Student: What are the two sequences?

Tutor: The target is a WGR domain protein from Francisellaceae: MIELETDTKFYHISIIEDLLGDLLVVCDYGSKLTKFVRRKNIHVASMSEATAVIDRIAKVRGRHGYVKVHLNFKDY

The starting binder is a nanobody: QVQLQESGGGLVQAGGSLRLSCAASGSTSNINQVGWYRQAPGKQRELVAVIFASLTSYADSVKGRFTISRDNAKNTVYLQMDSLRPEDTAVYYCNARHVLRPGLDYWGQGTQVTVSS

The predicted pose of the binder on its target:
């Protein structure tokens, strides 16, 4: 899972395989102050597409002041 | 199956530079996270740097001195090590993780980096 944050907001990105075997880039985001969470699911056809989507999201979030807090790809 | 081959280790004077390479081959389609770990004698293996997509993370002890990068066309990940110190002396291991299978890791054989004062 990738964790991006500002002082007041968070944006978490993960990759899952759903029950149909489809790959999803899952984005959980919201305010740290209210703990309000929204979820966006992005279907991707391959790991290459997942990587490209994640790169695009990280670039956009960086322009909005998000900084990388954690790259947690161990066991979770 | 994934095979990782490390290269670029050696002996260098303090303040010098080395570039480590980790070339991946085999069934690499689900490998999207690559990291460098190191283990000094008598110490536990520690994470040095990790790359996933365009995102990178570094151990505090190497920030500003080491840079991880990836060449997707070559399935190769690099660790550029600058301003080397004797405490950087260790065996450096490349690790690749299967994104969808937690706990499925691939490891290289390790490459020795020795930094003399």
């Amino acid at each position: 899972m990738i964790e991006l944050e500002t002082d007041t907001k968070f944006y978490h990105i993960s990759i899952i395989e759903d029950l149909l075997g489809d790959l999803l880039v899952v984005c959980d985001y919201g305010s740290k102050l209210t703990k309000f969470v929204r979820r966006k699911n992005i279907h991707v056809a391959s790991m290459s597409e997942a990587t490209a989507v994640i790169d695009r999201i990280a670039k956009v979030r960086g322009r909005h002041g998000y900084v990388k807090v954690h790259l947690n790809f161990k066991d979770y | 199956q994934v095979q990782l081959q490390e290269s670029g280790g050696g002996l260098v004077q303090a303040g010098g530079s080395l570039r480590l390479s980790c070339a991946a081959s085999g069934s690499t389609s689900n490998i999207n996270q690559v990291g460098w770990y190191r283990q000094a004698p008598g110490k536990q293996r520690e994470l040095v740097a990790v790359i996933f997509a365009s995102l990178t993370s570094y151990a505090d002890s190497v920030k500003g001195r080491f840079t991880i990068s990836r060449d997707n066309a070559k399935n190769t990940v690099y660790l550029q090590m600058d301003s080397l110190r004797p405490e950087d002396t260790a065996v450096y291991y490349c690790n690749a993780r299967h994104v969808l299978r937690p706990g499925l890791d691939y490891w290289g054989q390790g490459t020795q980096v020795t930094v003399s004062s």

Numbering runs sequentially along each chain, without an antibody scheme. Every structure and binding outcome here is computed, not measured.

Student: Where is the site?

Tutor: It spans the target's helix from Met47 to Ala58, strand residues including Ile2, Ile15 and Leu71, and the tail out to Tyr76. The starting nanobody has no reliable placement on the target.

Student: What does mutating the binder's Ala53 to Ser do, in CDR2?

Tutor: Ala53 has no dependable contacts to compare. Predicted binding is stronger, and this variant becomes the incumbent, the best design so far. Ser53 rests against target Thr51 and hydrogen-bonds to target Asp55, so its hydroxyl probably helps anchor the loop.

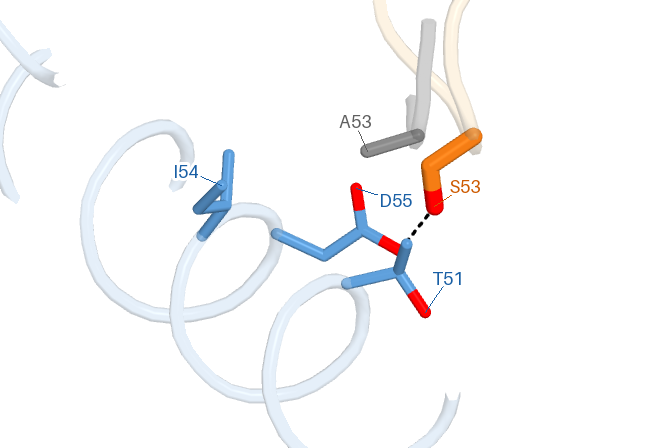
Ala53 to Ser near Thr51, Ile54 and Asp55, with the old side chain gray, the new one orange and target residues blue. These views use one predicted model apiece and draw its polar contacts as dashes; the discussion ignores those that don't recur across predictions.

Student: And Ser57 to Glu? That CDR2 serine lies against target Leu71.

Tutor: Computed binding goes down. Glu57 adds contact with target His70 and a hydrogen bond to Leu71's backbone, but binder Arg97 leaves target Phe73, which may outweigh those gains.

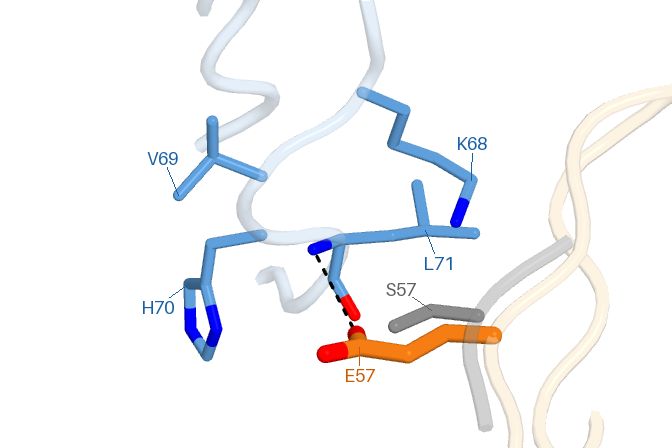
Ser57 to Glu beside target His70 and Leu71.

Student: Phe52, in CDR2, touches target Ile2, Ile15, Thr51, Ile54 and Leu71. What about Phe52 to Met?

Tutor: Predicted binding is far weaker, with no trustworthy pose left. Flexible methionine presumably cannot fill this hydrophobic patch as a broad, rigid ring does.

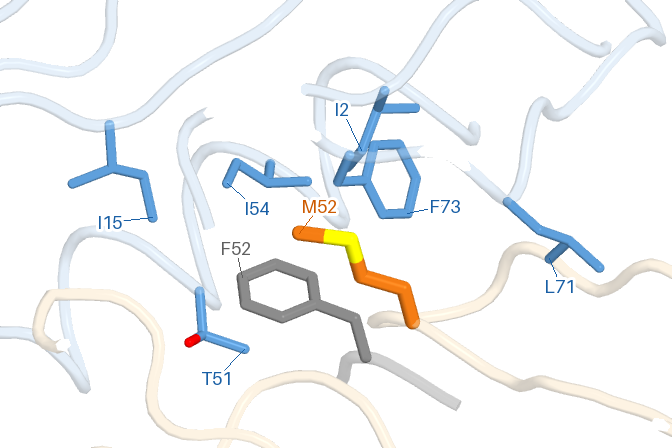
Phe52 to Met among target Ile2, Ile15, Thr51, Ile54 and Leu71.

Student: In CDR3, Val99 leans on target Met47. How does Val99 to Leu fare?

Tutor: It lowers computed binding. Leu99 also reaches target Phe73, but binder Arg97 loses that ring, binder Ser54 loses its backbone hydrogen bond to target Asp55, and binder Asp105 nears the like-charged target Asp75. The extra bulk may shift this pose.

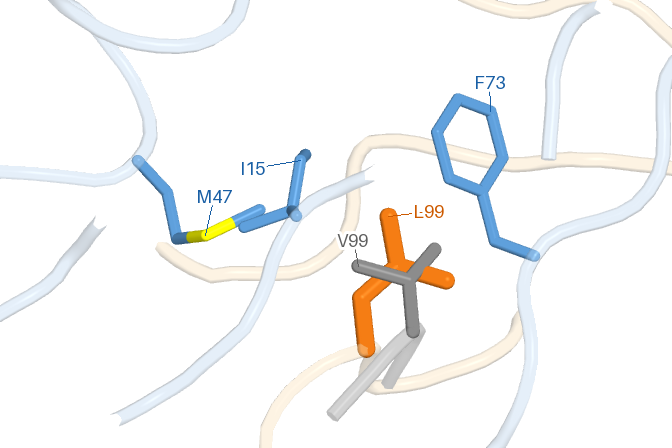
Val99 to Leu near target Ile15, Met47 and Phe73.

Student: Thr56, in CDR2, only grazes target Leu71. What about Thr56 to Tyr?

Tutor: Predicted binding is essentially unchanged, so the incumbent stays. Tyrosine also just grazes Leu71, suggesting a peripheral position. Binder Ser53 and Ser57 lose some packing, without evident cost.

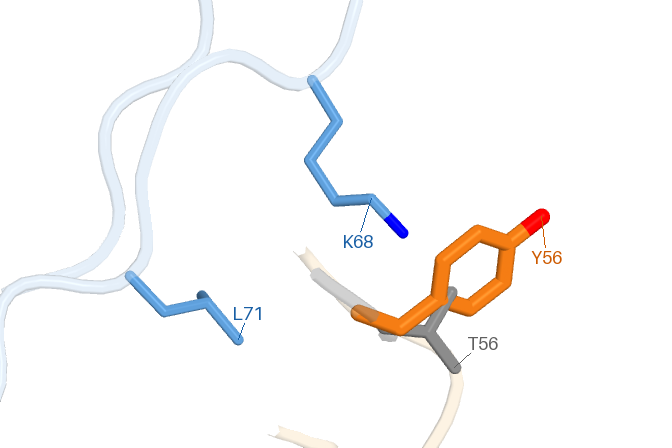
Thr56 to Tyr near target Lys68 and Leu71.

Student: What if Val99, against target Met47, goes to Ala?

Tutor: Computed binding drops sharply, and the pose becomes uncertain. A methyl group is probably too small to cover this nonpolar surface.

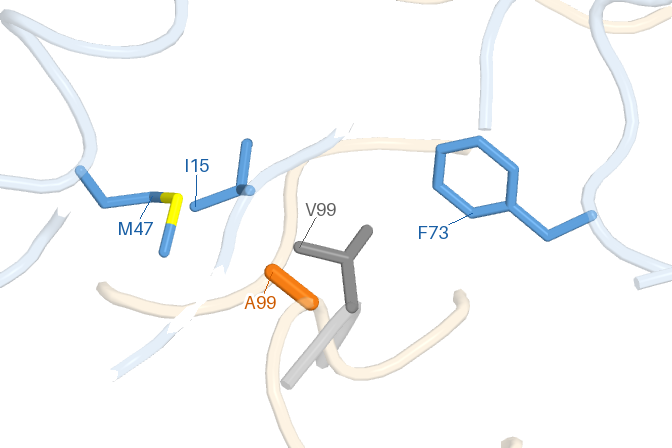
Val99 to Ala near target Ile15, Met47 and Phe73.

Student: Ser54, in CDR2, hydrogen-bonds to target Asp55 through both backbone and side chain. What does Ser54 to Tyr give?

Tutor: Weaker predicted binding. Tyr54 lies against Asp55 and bonds to the target backbone at Asp55 and Lys59, while binder Ser53 slips off target Thr51. Serine's compact grip on the aspartate seems to fit better.

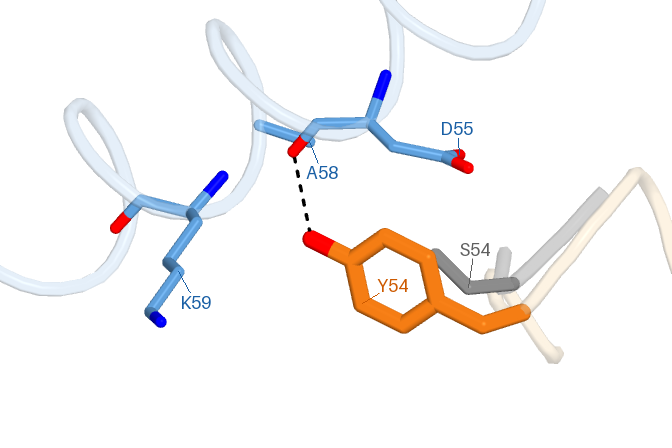
Ser54 to Tyr beside target Asp55, Ala58 and Lys59.

Student: In CDR1, Asn32 contacts target Met47. And Asn32 to Pro?

Tutor: Computed binding holds about level, and the mutation is not kept. Pro32 touches target Met47 and Thr51. Binder Gln33 and Arg97 gain target Asn72, but Arg97 loses Phe73, perhaps an even trade.

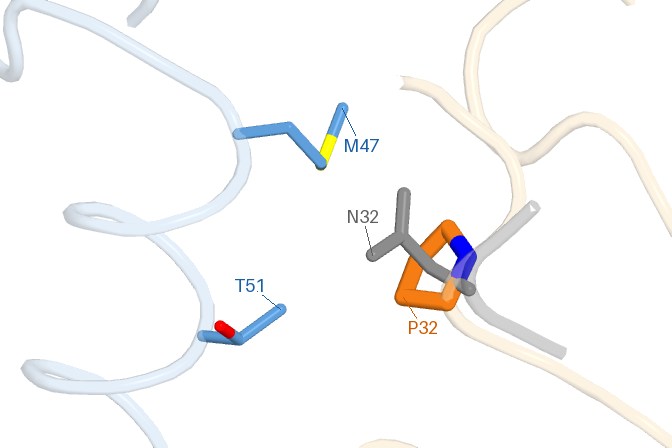
Asn32 to Pro beside target Met47 and Thr51.

Student: What happens with Val99 to Glu, at that contact with target Met47?

Tutor: Predicted binding is much weaker, and no placement is convincing. Burying a charge against nonpolar side chains is probably too costly.

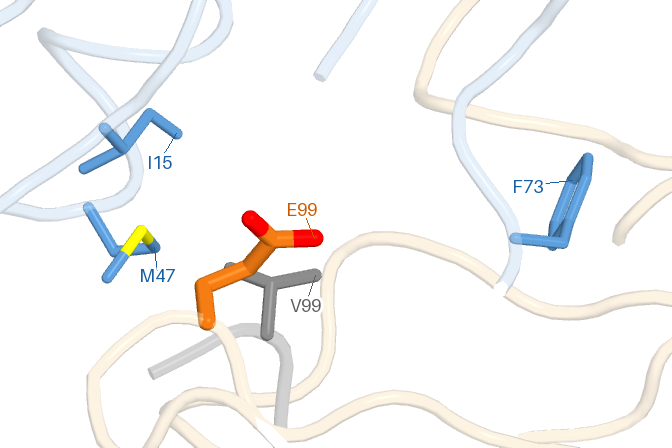
Val99 to Glu near target Ile15, Met47 and Phe73.

Student: And Asn32 to Arg, also starting from contact with target Met47?

Tutor: Computed binding falls. Arg32 adds target Thr51 and a hydrogen bond to target Ser48, and binder Pro102 meets target Asp75. The proline variant's trade recurs, but binder Ser53 and Leu55 also lose target Thr51 and Ile2, respectively. The long side chain may unsettle CDR2.

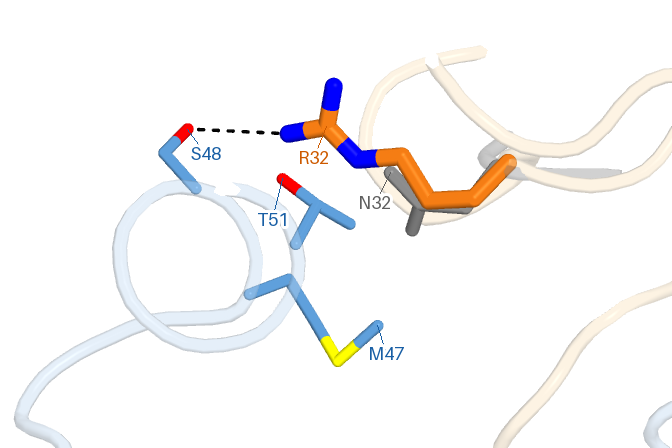
Asn32 to Arg beside target Met47, Ser48 and Thr51.

Student: Arg97, in CDR3, lies along target Phe73 and Lys74. What about Arg97 to Phe?

Tutor: Predicted binding is far stronger, making this the incumbent. Phe97 keeps both partners, probably suiting the aromatic ring better while removing a positive charge beside the lysine. Binder Gln33 gains target Asn72, and binder Ser57 gains target His70 and a hydrogen bond to Leu71's backbone, though binder Leu55 loses Leu71.

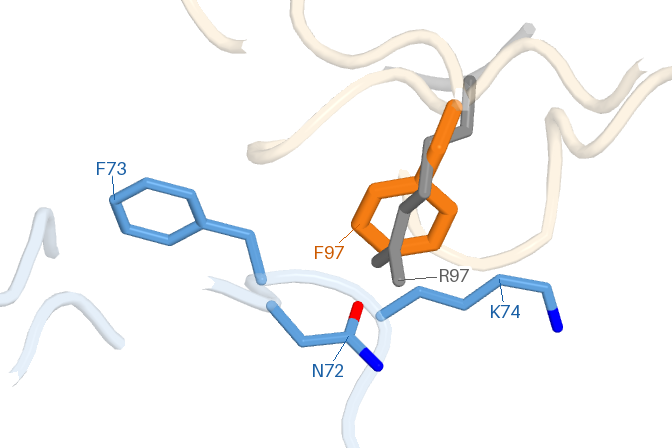
Arg97 to Phe beside target Asn72, Phe73 and Lys74.

Student: Gln33, in CDR1, touches target Asn72 and Phe73, hydrogen-bonding to the former and to the latter's backbone. What does Gln33 to Val do?

Tutor: Computed binding goes up, and the incumbent now carries Ser53, Phe97 and Val33. Valine keeps only the packing against Phe73. Binder Leu55 regains target Leu71, binder Asn95 bonds to target Lys74, and binder His98 meets target Met47, while binder Asn32 and Phe52 shed some contacts. A compact nonpolar group may let the loops settle around Phe73.

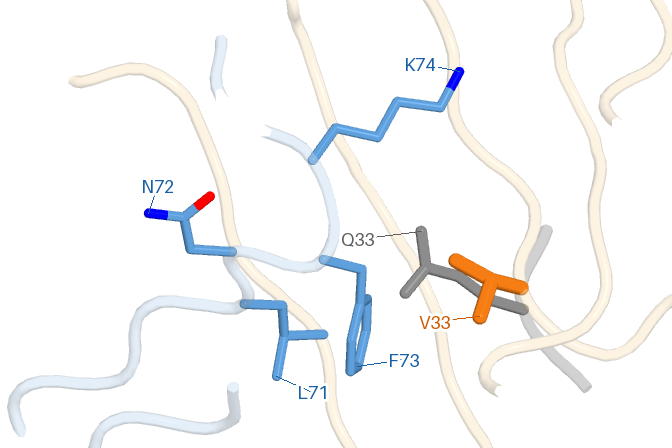
Gln33 to Val near target Asn72, Phe73 and Lys74.

Student: Val99 now touches target Ile15, Met47 and Phe73. How does Val99 to Leu fare in this setting?

Tutor: Predicted binding hardly moves, so valine stays. Leu99 retains only Ile15. Binder Phe52 exchanges target Ile15 and Thr51 for Ile54, and binder Ser53 loses its packing on Thr51. The contacts don't explain why leucine is tolerated here, but a mutation's effect can depend on its surroundings.

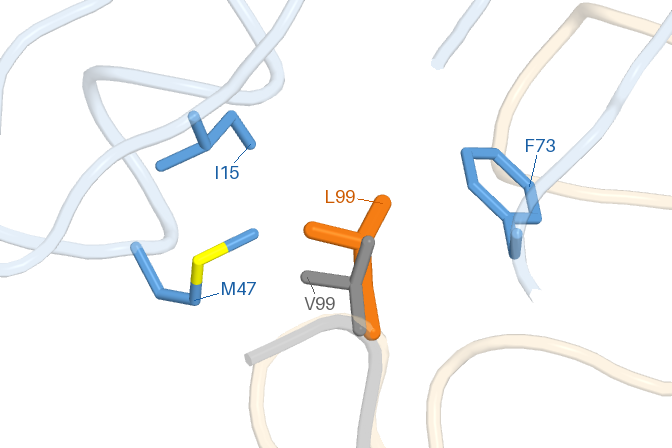
Val99 to Leu near target Ile15, Met47 and Phe73, in the design with Phe97 and Val33.

Student: Val50, in CDR2, sits against target Leu71. And Val50 to Trp?

Tutor: Down goes computed binding. Trp50 touches the same leucine and gains no partner. Crowding is possible, but the contacts show no clear cause.

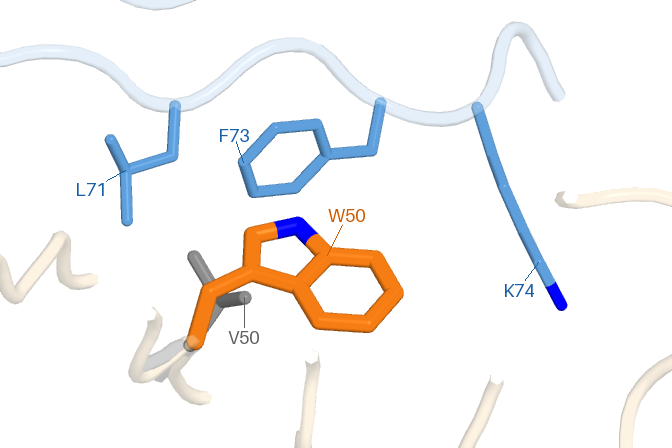
Val50 to Trp near target Leu71, Phe73 and Lys74.

Student: Ser53 touches target Thr51 and bonds to target Asp55. What about Ser53 to Thr?

Tutor: Predicted binding is much the same, and serine remains. Threonine preserves both interactions, consistent with the hydroxyl being what matters.

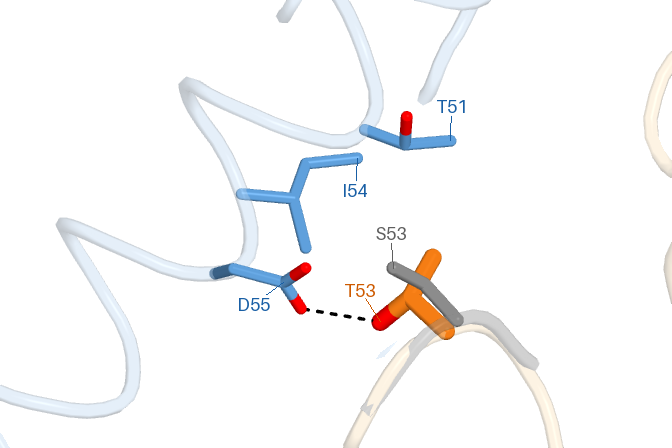
Ser53 to Thr near target Thr51, Ile54 and Asp55.

Student: Ile51, in CDR2, merely brushes target Leu71. What does Ile51 to Val change?

Tutor: Computed binding stays about even, and the incumbent stands. Valine brushes Leu71 too, so the missing carbon probably contributes little to the interface.

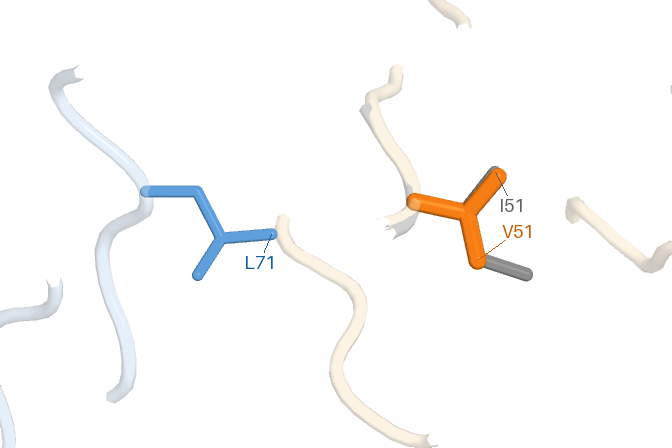
Ile51 to Val near target Leu71.

Student: Which design is best overall?

Tutor: The one combining Ala53 to Ser, Arg97 to Phe and Gln33 to Val, with a confidently modelled interface and far stronger predicted binding than the start: QVQLQESGGGLVQAGGSLRLSCAASGSTSNINVVGWYRQAPGKQRELVAVIFSSLTSYADSVKGRFTISRDNAKNTVYLQMDSLRPEDTAVYYCNAFHVLRPGLDYWGQGTQVTVSS

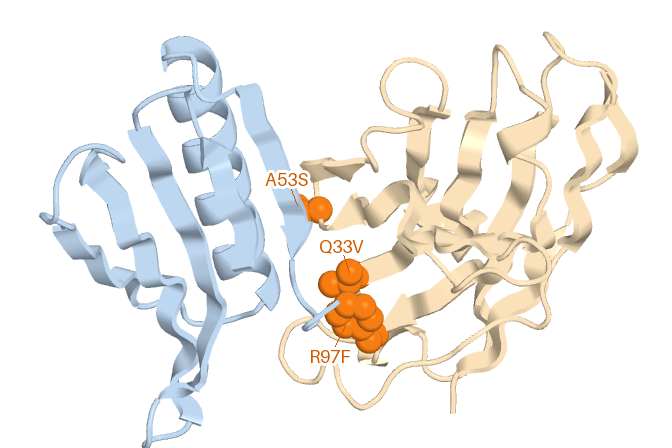
The whole final complex, with the target pale blue, the binder pale orange and side chains differing from the start as orange spheres.

Student: So what does this target want from a binder?

Tutor: The predictions favor a hydrophobic center with polar anchors. Binder Phe52 supplies a ring for target Ile2, Ile15, Thr51 and Phe73. Aromatic Phe97 and compact Val33 also meet Phe73, while branched, nonpolar Val99 covers Ile15, Met47 and Phe73. Target Asp55 suits small hydroxyl side chains: serine or threonine at binder position 53, and serine at 54. Near target Leu71, the binder's small Val50 and Ser57 are preferred.

The model also places binder Asn95 and Asp105 at target Lys74, binder Leu100 along the Ile15 strand, and framework Tyr37 and Leu47 against target Tyr76, though no variant tests them.

The predictions argue against losing the ring at binder position 52, shrinking or charging 99, or introducing Arg32, Trp50, Tyr54 or Glu57. Added hydrogen bonds alone do not ensure stronger predicted binding.